Student: A leucine near the N-terminus of bacteriohemerythrin from Desulfovibrio mangrovi stands out as a greasy spot in a site full of charged residues. I have that target and a 91-residue minibinder.

Target: MPNIVWSDELSLGIEMIDSQHKMLIRLCNQLLIAIRHGKSHSELQKLFHELSEYTVVHFNDEEAFLHGMGYPRLKEHRVFHAKLKRDVREYQRRLFHHQEIEANEVLAFLKSWLIDHILAEDTRYARFHHREEHLAKQAADQNGNSDTSSPSA

Starting binder: NDDDDDELNDALIMRLLLLGRRWWRVTLEIEFLEDDDVDDDGARRQRRRLRRLRRQRRRLRREIRRLIRRLRARGQNERVNIMERNFEFSQ

The two are predicted to dock like this:
């Protein structure tokens, strides 16, 4: 399966989120490569731990960002995050108990987890954010035009 | 075989994601330009820009529709439904 490559078209226009999505892509690719090359159980366990740890950081930061902007669907977004966190933890649990992990199952999970849900689902709040940013800029431009009618400033 | 089919499906879904990101950016820019107040000189620039963006969006819609039909024919209905819901291609 091909690796997922960052492209500027994946940008949501939110620097912190874009940076964290790039890190998620890198971690997922490391895991995809490791599974594809038959890396040891210990190596896979380490990589799943890194992915799980960073996922928690990313989801917490994203939820704080959504809260600060008043995103109306934050509760629904948190439900998606809880499911995604649980799914990654299940693979960690199976590795900790030395259970067999089917490579194609994990590869399909990681691609769906990253592409279909994280990268696609985040578009909704990005559109809300950019719309709010535009309205704030319009209000500032209109007030600035009124204020600049006097040359004293 | 099954692995090759999965790779093609994933590549097509990634392509749909990229087209979807371009679609919503063009759509937002059109909406913002339509909402802006402009003088006579700005109205002329706005109309030219809107025409370019609307042409770009029409090209994107055709490519997206073709890709969606291909993906549905390959049995990828659930994944396509996710993308349509998030990007609102038919809007």
């Amino acid at each position: 399966m091909p690796n997922i490559v960052w492209s500027d078209e994946l940008s949501l226009g939110i620097e912190m989120i874009d940076s964290q999505h790039k890190m998620l892509i890198r971690l997922c690719n490391q895991l995809l490569i490791a599974i594809r090359h038959g890396k040891s159980h210990s190596e896979l366990q380490k990589l799943f731990h890194e992915l799980s740890e960073y996922t928690v950081v990313h989801f917490n930061d994203e939820e704080a960002f959504l809260h600060g902007m008043g995103y109306p669907r934050l509760k629904e977004h948190r439900v998606f995050h809880a499911k995604l966190k649980r799914d990654v933890r299940e693979y960690q649990r199976r590795l900790f108990h030395h259970q067999e992990i089917e490579a194609n199952e994990v590869l399909a999970f990681l691609k769906s987890w990253l592409i279909d849900h994280i990268l696609a689902e985040d578009t909704r709040y990005a559109r809300f954010h950019h719309r709010e940013e535009h309205l704030a800029k319009q209000a500032a431009d209109q007030n600035g035009n009124s204020d600049t009618s006097s040359p004293s400033a | 075989n099954d692995d090759d089919d999965d790779e093609l499906n994933d590549a097509l879904i990634m392509r749909l994601l990229l087209l979807g990101r371009r679609w919503w950016r063009v759509t937002l820019e059109i909406e913002f330009l339509e909402d802006d107040d402009v003088d006579d000189d700005g109205a002329r620039r706005q109309r030219r820009r809107l025409r370019r963006l609307r042409r770009q969006r029409r090209r994107l819609r055709r490519e997206i529709r073709r890709l969606i039909r291909r993906l549905r024919a390959r049995g990828q209905n659930e994944r396509v439904n996710i993308m349509e819901r998030n990007f609102e291609f038919s809007q």

How do they meet?

Tutor: Every structure and binding change here is a computational prediction, with no measurement behind it. That leucine is the target's L10. The binder's first helix runs past it and along the target helix carrying A120, T123, R127 and H134, while its third helix lies against the stretch from D116 to T123. Each round is compared with the baseline, the best design so far.

Student: What does F32->S do?

Tutor: It is predicted to weaken binding greatly. The binder's F32, on the first helix, rests against target R131 and H134. Serine offers little of the ring's broad surface, and the variant has no reliable placement on the target, suggesting that this packing is an anchor. F32 stays.

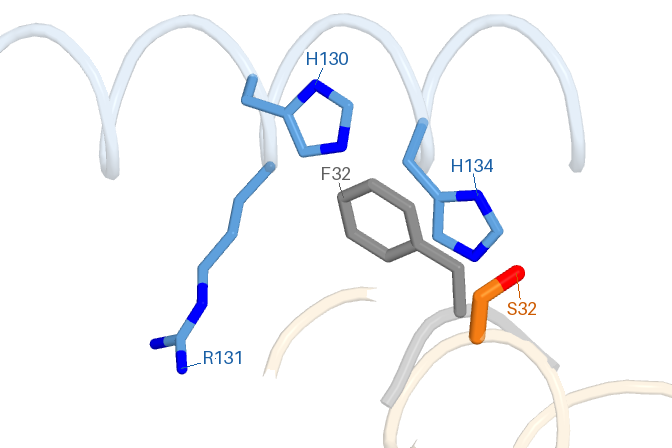
F32->S is shown near target H130, R131 and H134, with the old side chain gray, the new one orange and target residues blue. In every panel, a dashed line is a polar contact in that particular model; the text follows the consensus of the predictions, so the two can differ.

Student: And N86->A?

Tutor: That replacement is favored by the calculation and enters the baseline. On the binder's third helix, asparagine touches target A120 and E121 and hydrogen-bonds to the latter. Alanine keeps only the A120 contact. Since contacts also disappear elsewhere, they don't readily explain the gain. Perhaps a small, helix-friendly residue simply sits better here.

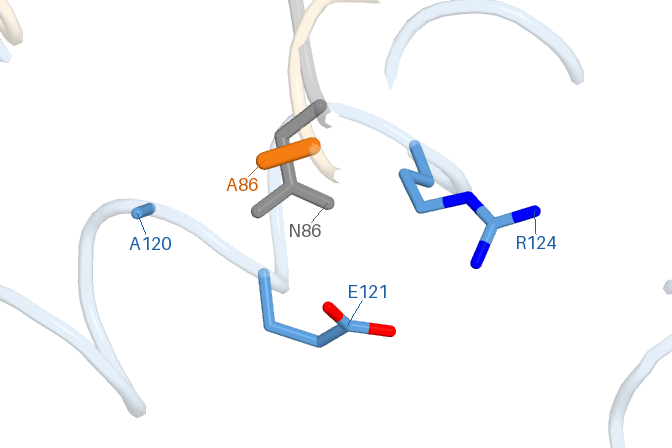
N86->A is shown with target A120, E121 and R124.

Student: What about A86->Q at the same position?

Tutor: It is predicted to be very harmful, so alanine remains. Where the methyl group fits against target A120, glutamine brings a longer, polar side chain, and no dependable binding arrangement emerges. Its amide may be hard to accommodate there.

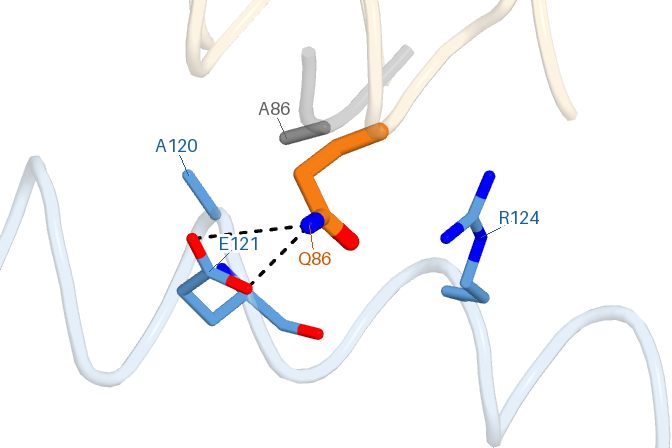
A86->Q is shown with target A120, E121 and R124.

Student: How does R21->M fare?

Tutor: The variant is predicted to bind more tightly and becomes the baseline. Arginine, midway along the binder's first helix, hydrogen-bonds to target T123 and the backbone of L10 and L119. Methionine gives up those bonds and lies against target E9, L10 and T123. Burying a charge among leucines is costly, so a flexible, nonpolar side chain plausibly suits this spot. The binder's A86 also gains a backbone hydrogen bond to target R127.

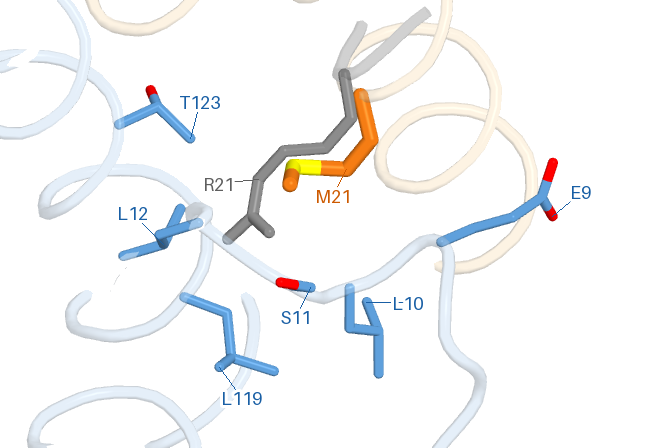
R21->M is shown among target E9, L10, S11, L12, L119 and T123.

Student: What happens with E88->Q?

Tutor: It is predicted to be harmless, but without a gain the baseline keeps E88. This binder loop residue loses its salt bridge to target R127, which neutral glutamine only grazes. The binder's E31 pairs with R127 instead, which may compensate.

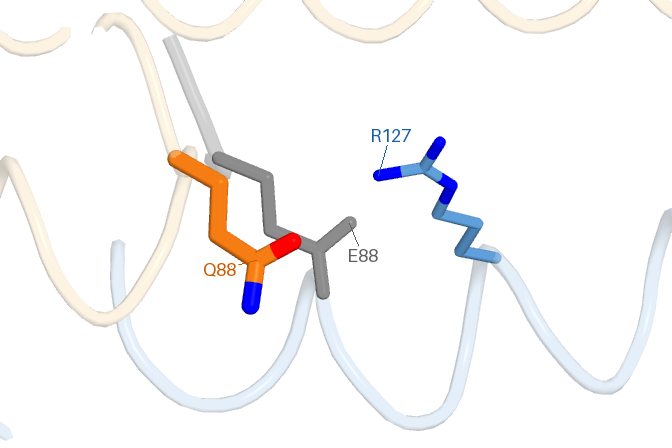
E88->Q is shown beside target R127.

Student: And I68->V?

Tutor: Predicted binding is essentially unchanged, and I68 stays. The position is on the binder's second helix, where neither side chain makes lasting contact with the target.

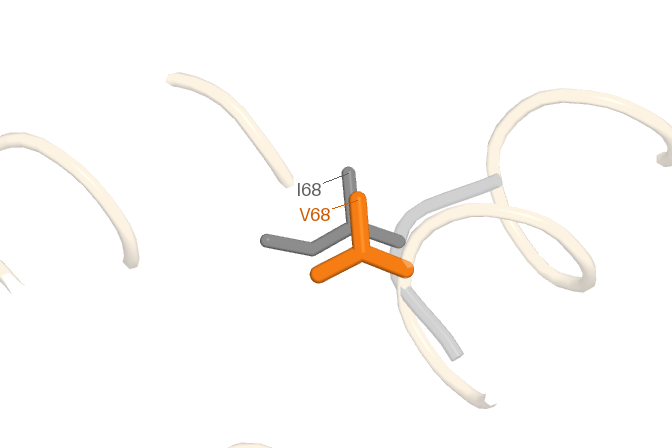
I68->V is shown with no target residue close enough to draw.

Student: What does F87->Q do?

Tutor: The calculation neither favors nor disfavors it, so it is not adopted. The ring, on the binder's third helix, leans on target A120 and T123, whereas glutamine merely brushes T123 and R127. This ring appears more dispensable than the binder's F32.

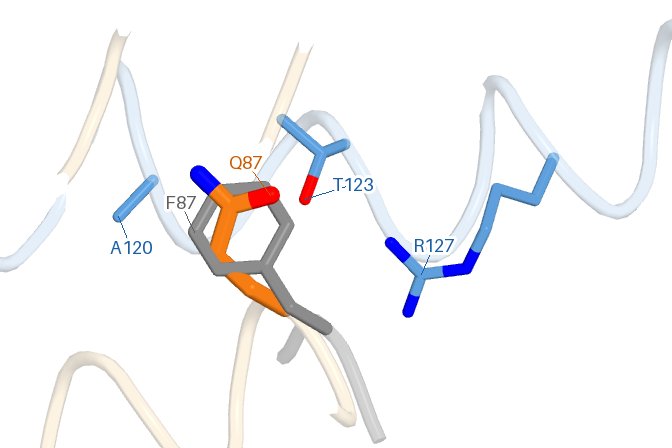
F87->Q is shown with target A120, T123 and R127.

Student: How about M83->W + E88->D?

Tutor: The pair is predicted to weaken binding and is dropped. On the binder's third helix, methionine touches target A120, while tryptophan instead meets I115 and L119 and hydrogen-bonds to D116. The shorter aspartate loses the salt bridge to target R127, and the binder's M14 loses contact with target L10. Losing that bridge is tolerated in E88->Q, which casts suspicion on the bulky tryptophan, but neither replacement is tested alone.

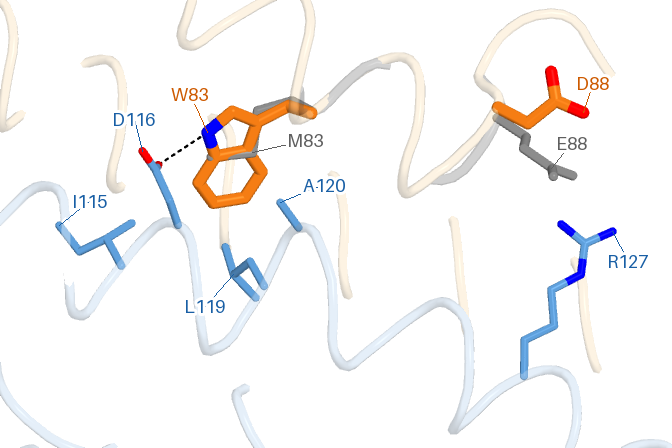
M83->W + E88->D is shown with target I115, D116, L119, A120 and R127.

Student: And L18->F?

Tutor: This one is predicted to bind about as tightly as the baseline, which keeps leucine. From the binder's first helix, the ring extends the existing contact with target L10 to S7 and E9. The binder's M14 meanwhile loses its hold on that leucine, possibly cancelling any benefit.

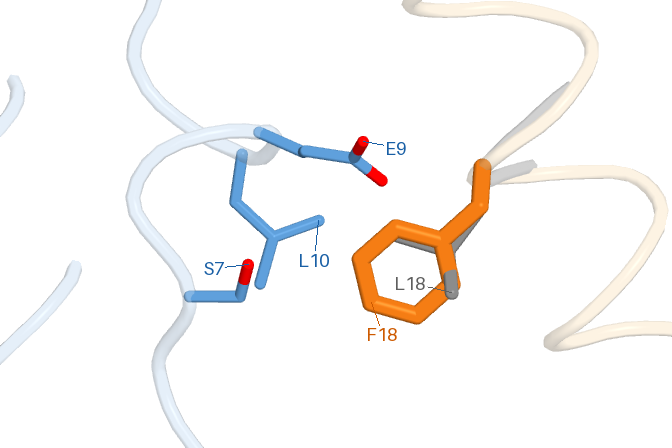
L18->F is shown with target S7, E9 and L10.

Student: What comes of R85->Y + F87->K?

Tutor: It is strongly disfavored by the calculation and discarded. Both positions are on the binder's third helix. Tyrosine cannot keep arginine's salt bridges to target E76 and E121, and lysine puts a positive charge where the ring meets A120 and T123, near target arginines. Either could hurt, but the variant cannot be placed with confidence and the causes can't be separated.

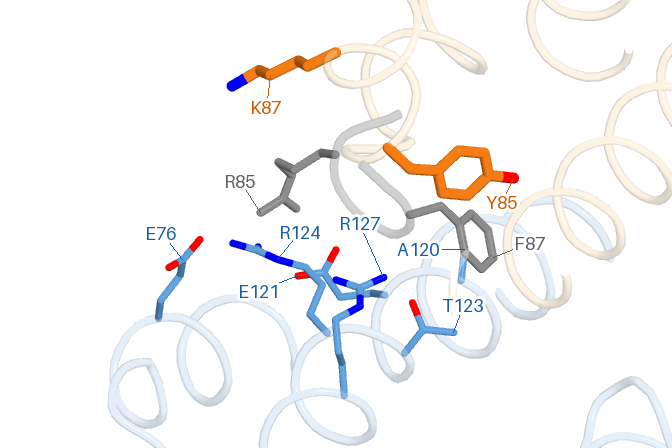
R85->Y + F87->K is laid onto the earlier design's pose, with target E76, A120, E121, T123, R124 and R127.

Student: What about D36->L?

Tutor: It is predicted to make little difference, and D36 remains. This binder loop aspartate hydrogen-bonds to target H134 and Q138, while leucine finds no stable partner. Such bonds may be worth little because water competes for them.

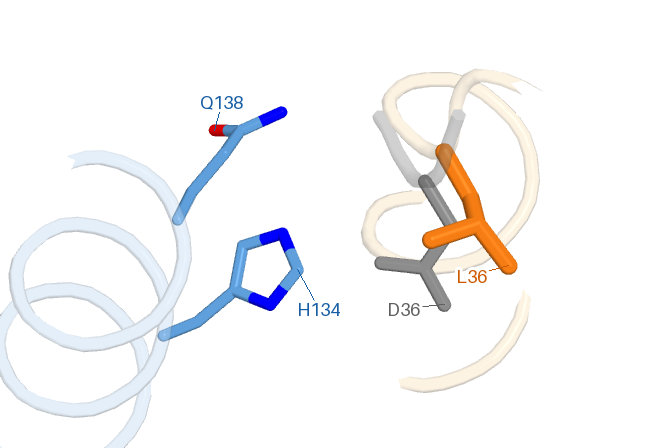
D36->L is shown with target H134 and Q138.

Student: And R25->V?

Tutor: That variant is predicted to bind far more weakly and is set aside. From the binder's first helix, arginine hydrogen-bonds to the backbone of target D8, E9 and S11. Valine is short, has no side-chain donor and suits helices less well. The complex becomes uncertain, probably for some combination of those reasons.

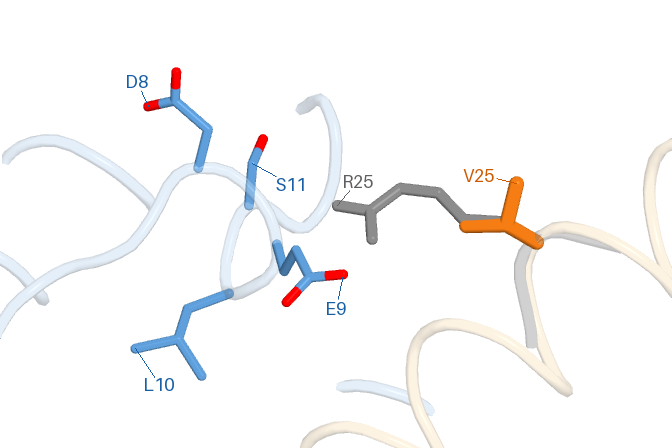
R25->V is laid onto the earlier design's pose, with target D8, E9, L10 and S11.

Student: How does D37->F + A86->M turn out?

Tutor: Together they are predicted to be harmful, so the baseline stands. Binder loop position 37 has no persistent target contact either way. Methionine at 86 adds target E121 and R124 to the A120 contact, but the backbone hydrogen bond to T123 disappears. That fits a preference for alanine, although D37->F may contribute. Size cannot be everything, since the similarly sized glutamine fares worse.

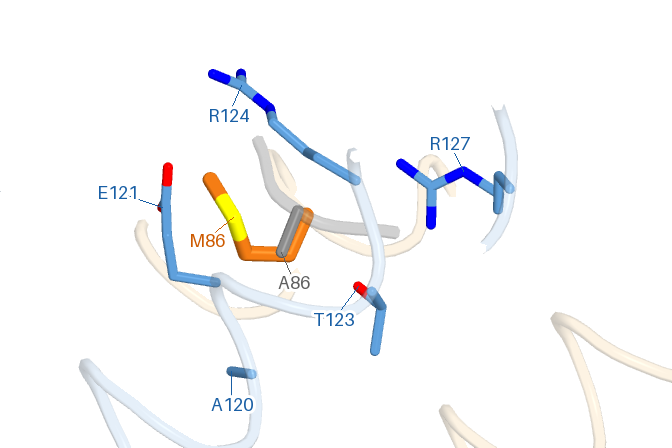
A86->M is shown with target A120, E121, T123, R124 and R127.

Student: What does R25->K + I82->N do?

Tutor: The combination is predicted to strengthen binding, and both replacements join the baseline. Lysine keeps the hydrogen bonds to the backbone of target E9 and S11, though not D8. On the binder's third helix, asparagine stays against target D116 but leaves H117, and nearby binder R79 gains contact with target S112. A polar residue may suit the edge beside D116, but neither replacement can be credited separately.

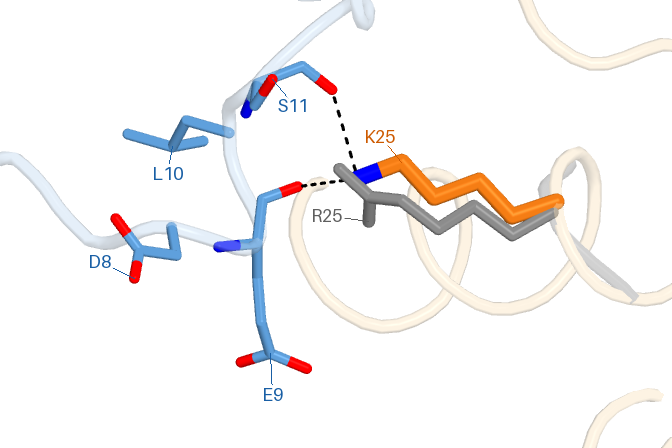
R25->K is shown with target D8, E9, L10 and S11.

Student: What about D36->L on this baseline?

Tutor: Again it is predicted to be harmless, and again it is not kept. Here aspartate only skims target H134 and Q138, so there seems little to lose. Leucine holds neither, while the binder's D35 picks up a hydrogen bond to H134.

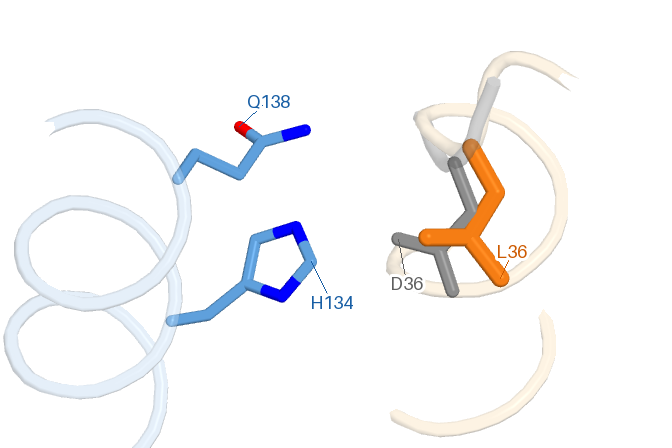
D36->L is shown beside target H134 and Q138.

Student: And K25->T?

Tutor: It is predicted to weaken binding sharply, so lysine stays. No convincing complex emerges. Threonine can donate a hydrogen bond, but is probably too short to reach the backbone of target E9 and S11 as lisine does. Like valine, it also branches close to its own backbone, which helices tend to dislike.

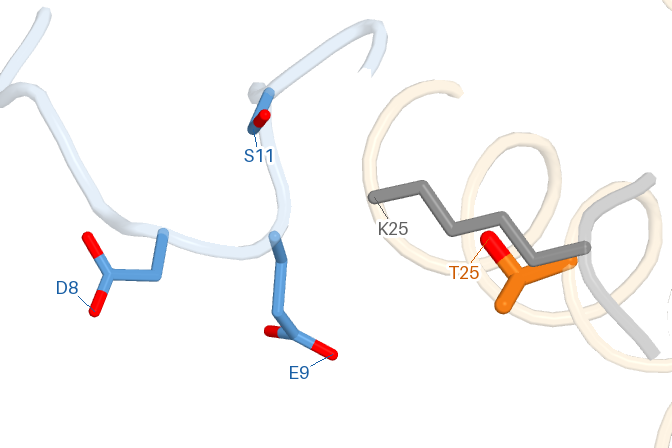
K25->T is laid onto the earlier design's pose, with target D8, E9 and S11.

Student: What happens with L17->Q + L28->D?

Tutor: The calculation disfavors the pair heavily, and it is dropped. On the binder's first helix, L17 nestles among target L10, I115, L119 and A120, while L28 lies along target R127 and R131. Both polar replacements make only glancing contacts, and the binder's K25 loses its bond to target E9. Lost nonpolar packing is the likely cause, though each position's share is unknown.

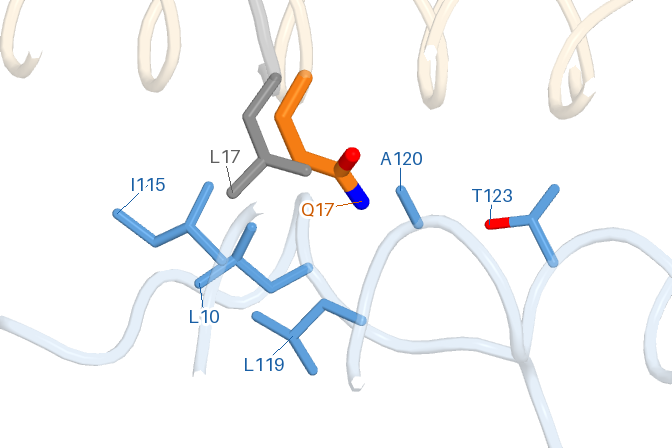
L17->Q is shown with target L10, I115, L119, A120 and T123.

Student: Which design comes out best overall?

Tutor: The one carrying R21->M + R25->K + I82->N + N86->A. It is predicted to bind much more tightly than the start, with a confidently modelled interface.

Final binder: NDDDDDELNDALIMRLLLLGMRWWKVTLEIEFLEDDDVDDDGARRQRRRLRRLRRQRRRLRREIRRLIRRLRARGQNERVNNMERAFEFSQ

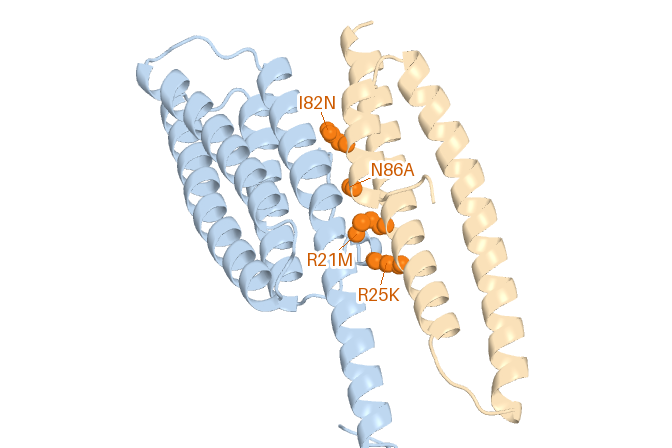
The whole final complex is shown with the target pale blue, the binder pale orange and side chains that differ from the start as orange spheres.

Student: So what does this target want from a binder?

Tutor: The predictions favor a largely nonpolar face on the first helix: methionine at 21 against target L10 and T123, a ring at 32 against target R131 and H134, and probably leucines at 17 and 28, which are tested only together. Binder position 25 does best with a long, positive hydrogen-bond donor, lysine or arginine, reaching the target backbone at E9 and S11. On the third helix, they favor alanine at 86 opposite target A120 and, less certainly, keeping the binder's M83 and R85.

Binder positions 18, 36, 68, 87 and 88 each tolerate a replacement without predicted gain. What the predictions advise against is a short, branched residue at 25, serine in place of the ring at 32, a larger residue at 86, or polar replacements for the leucines at 17 and 28 together.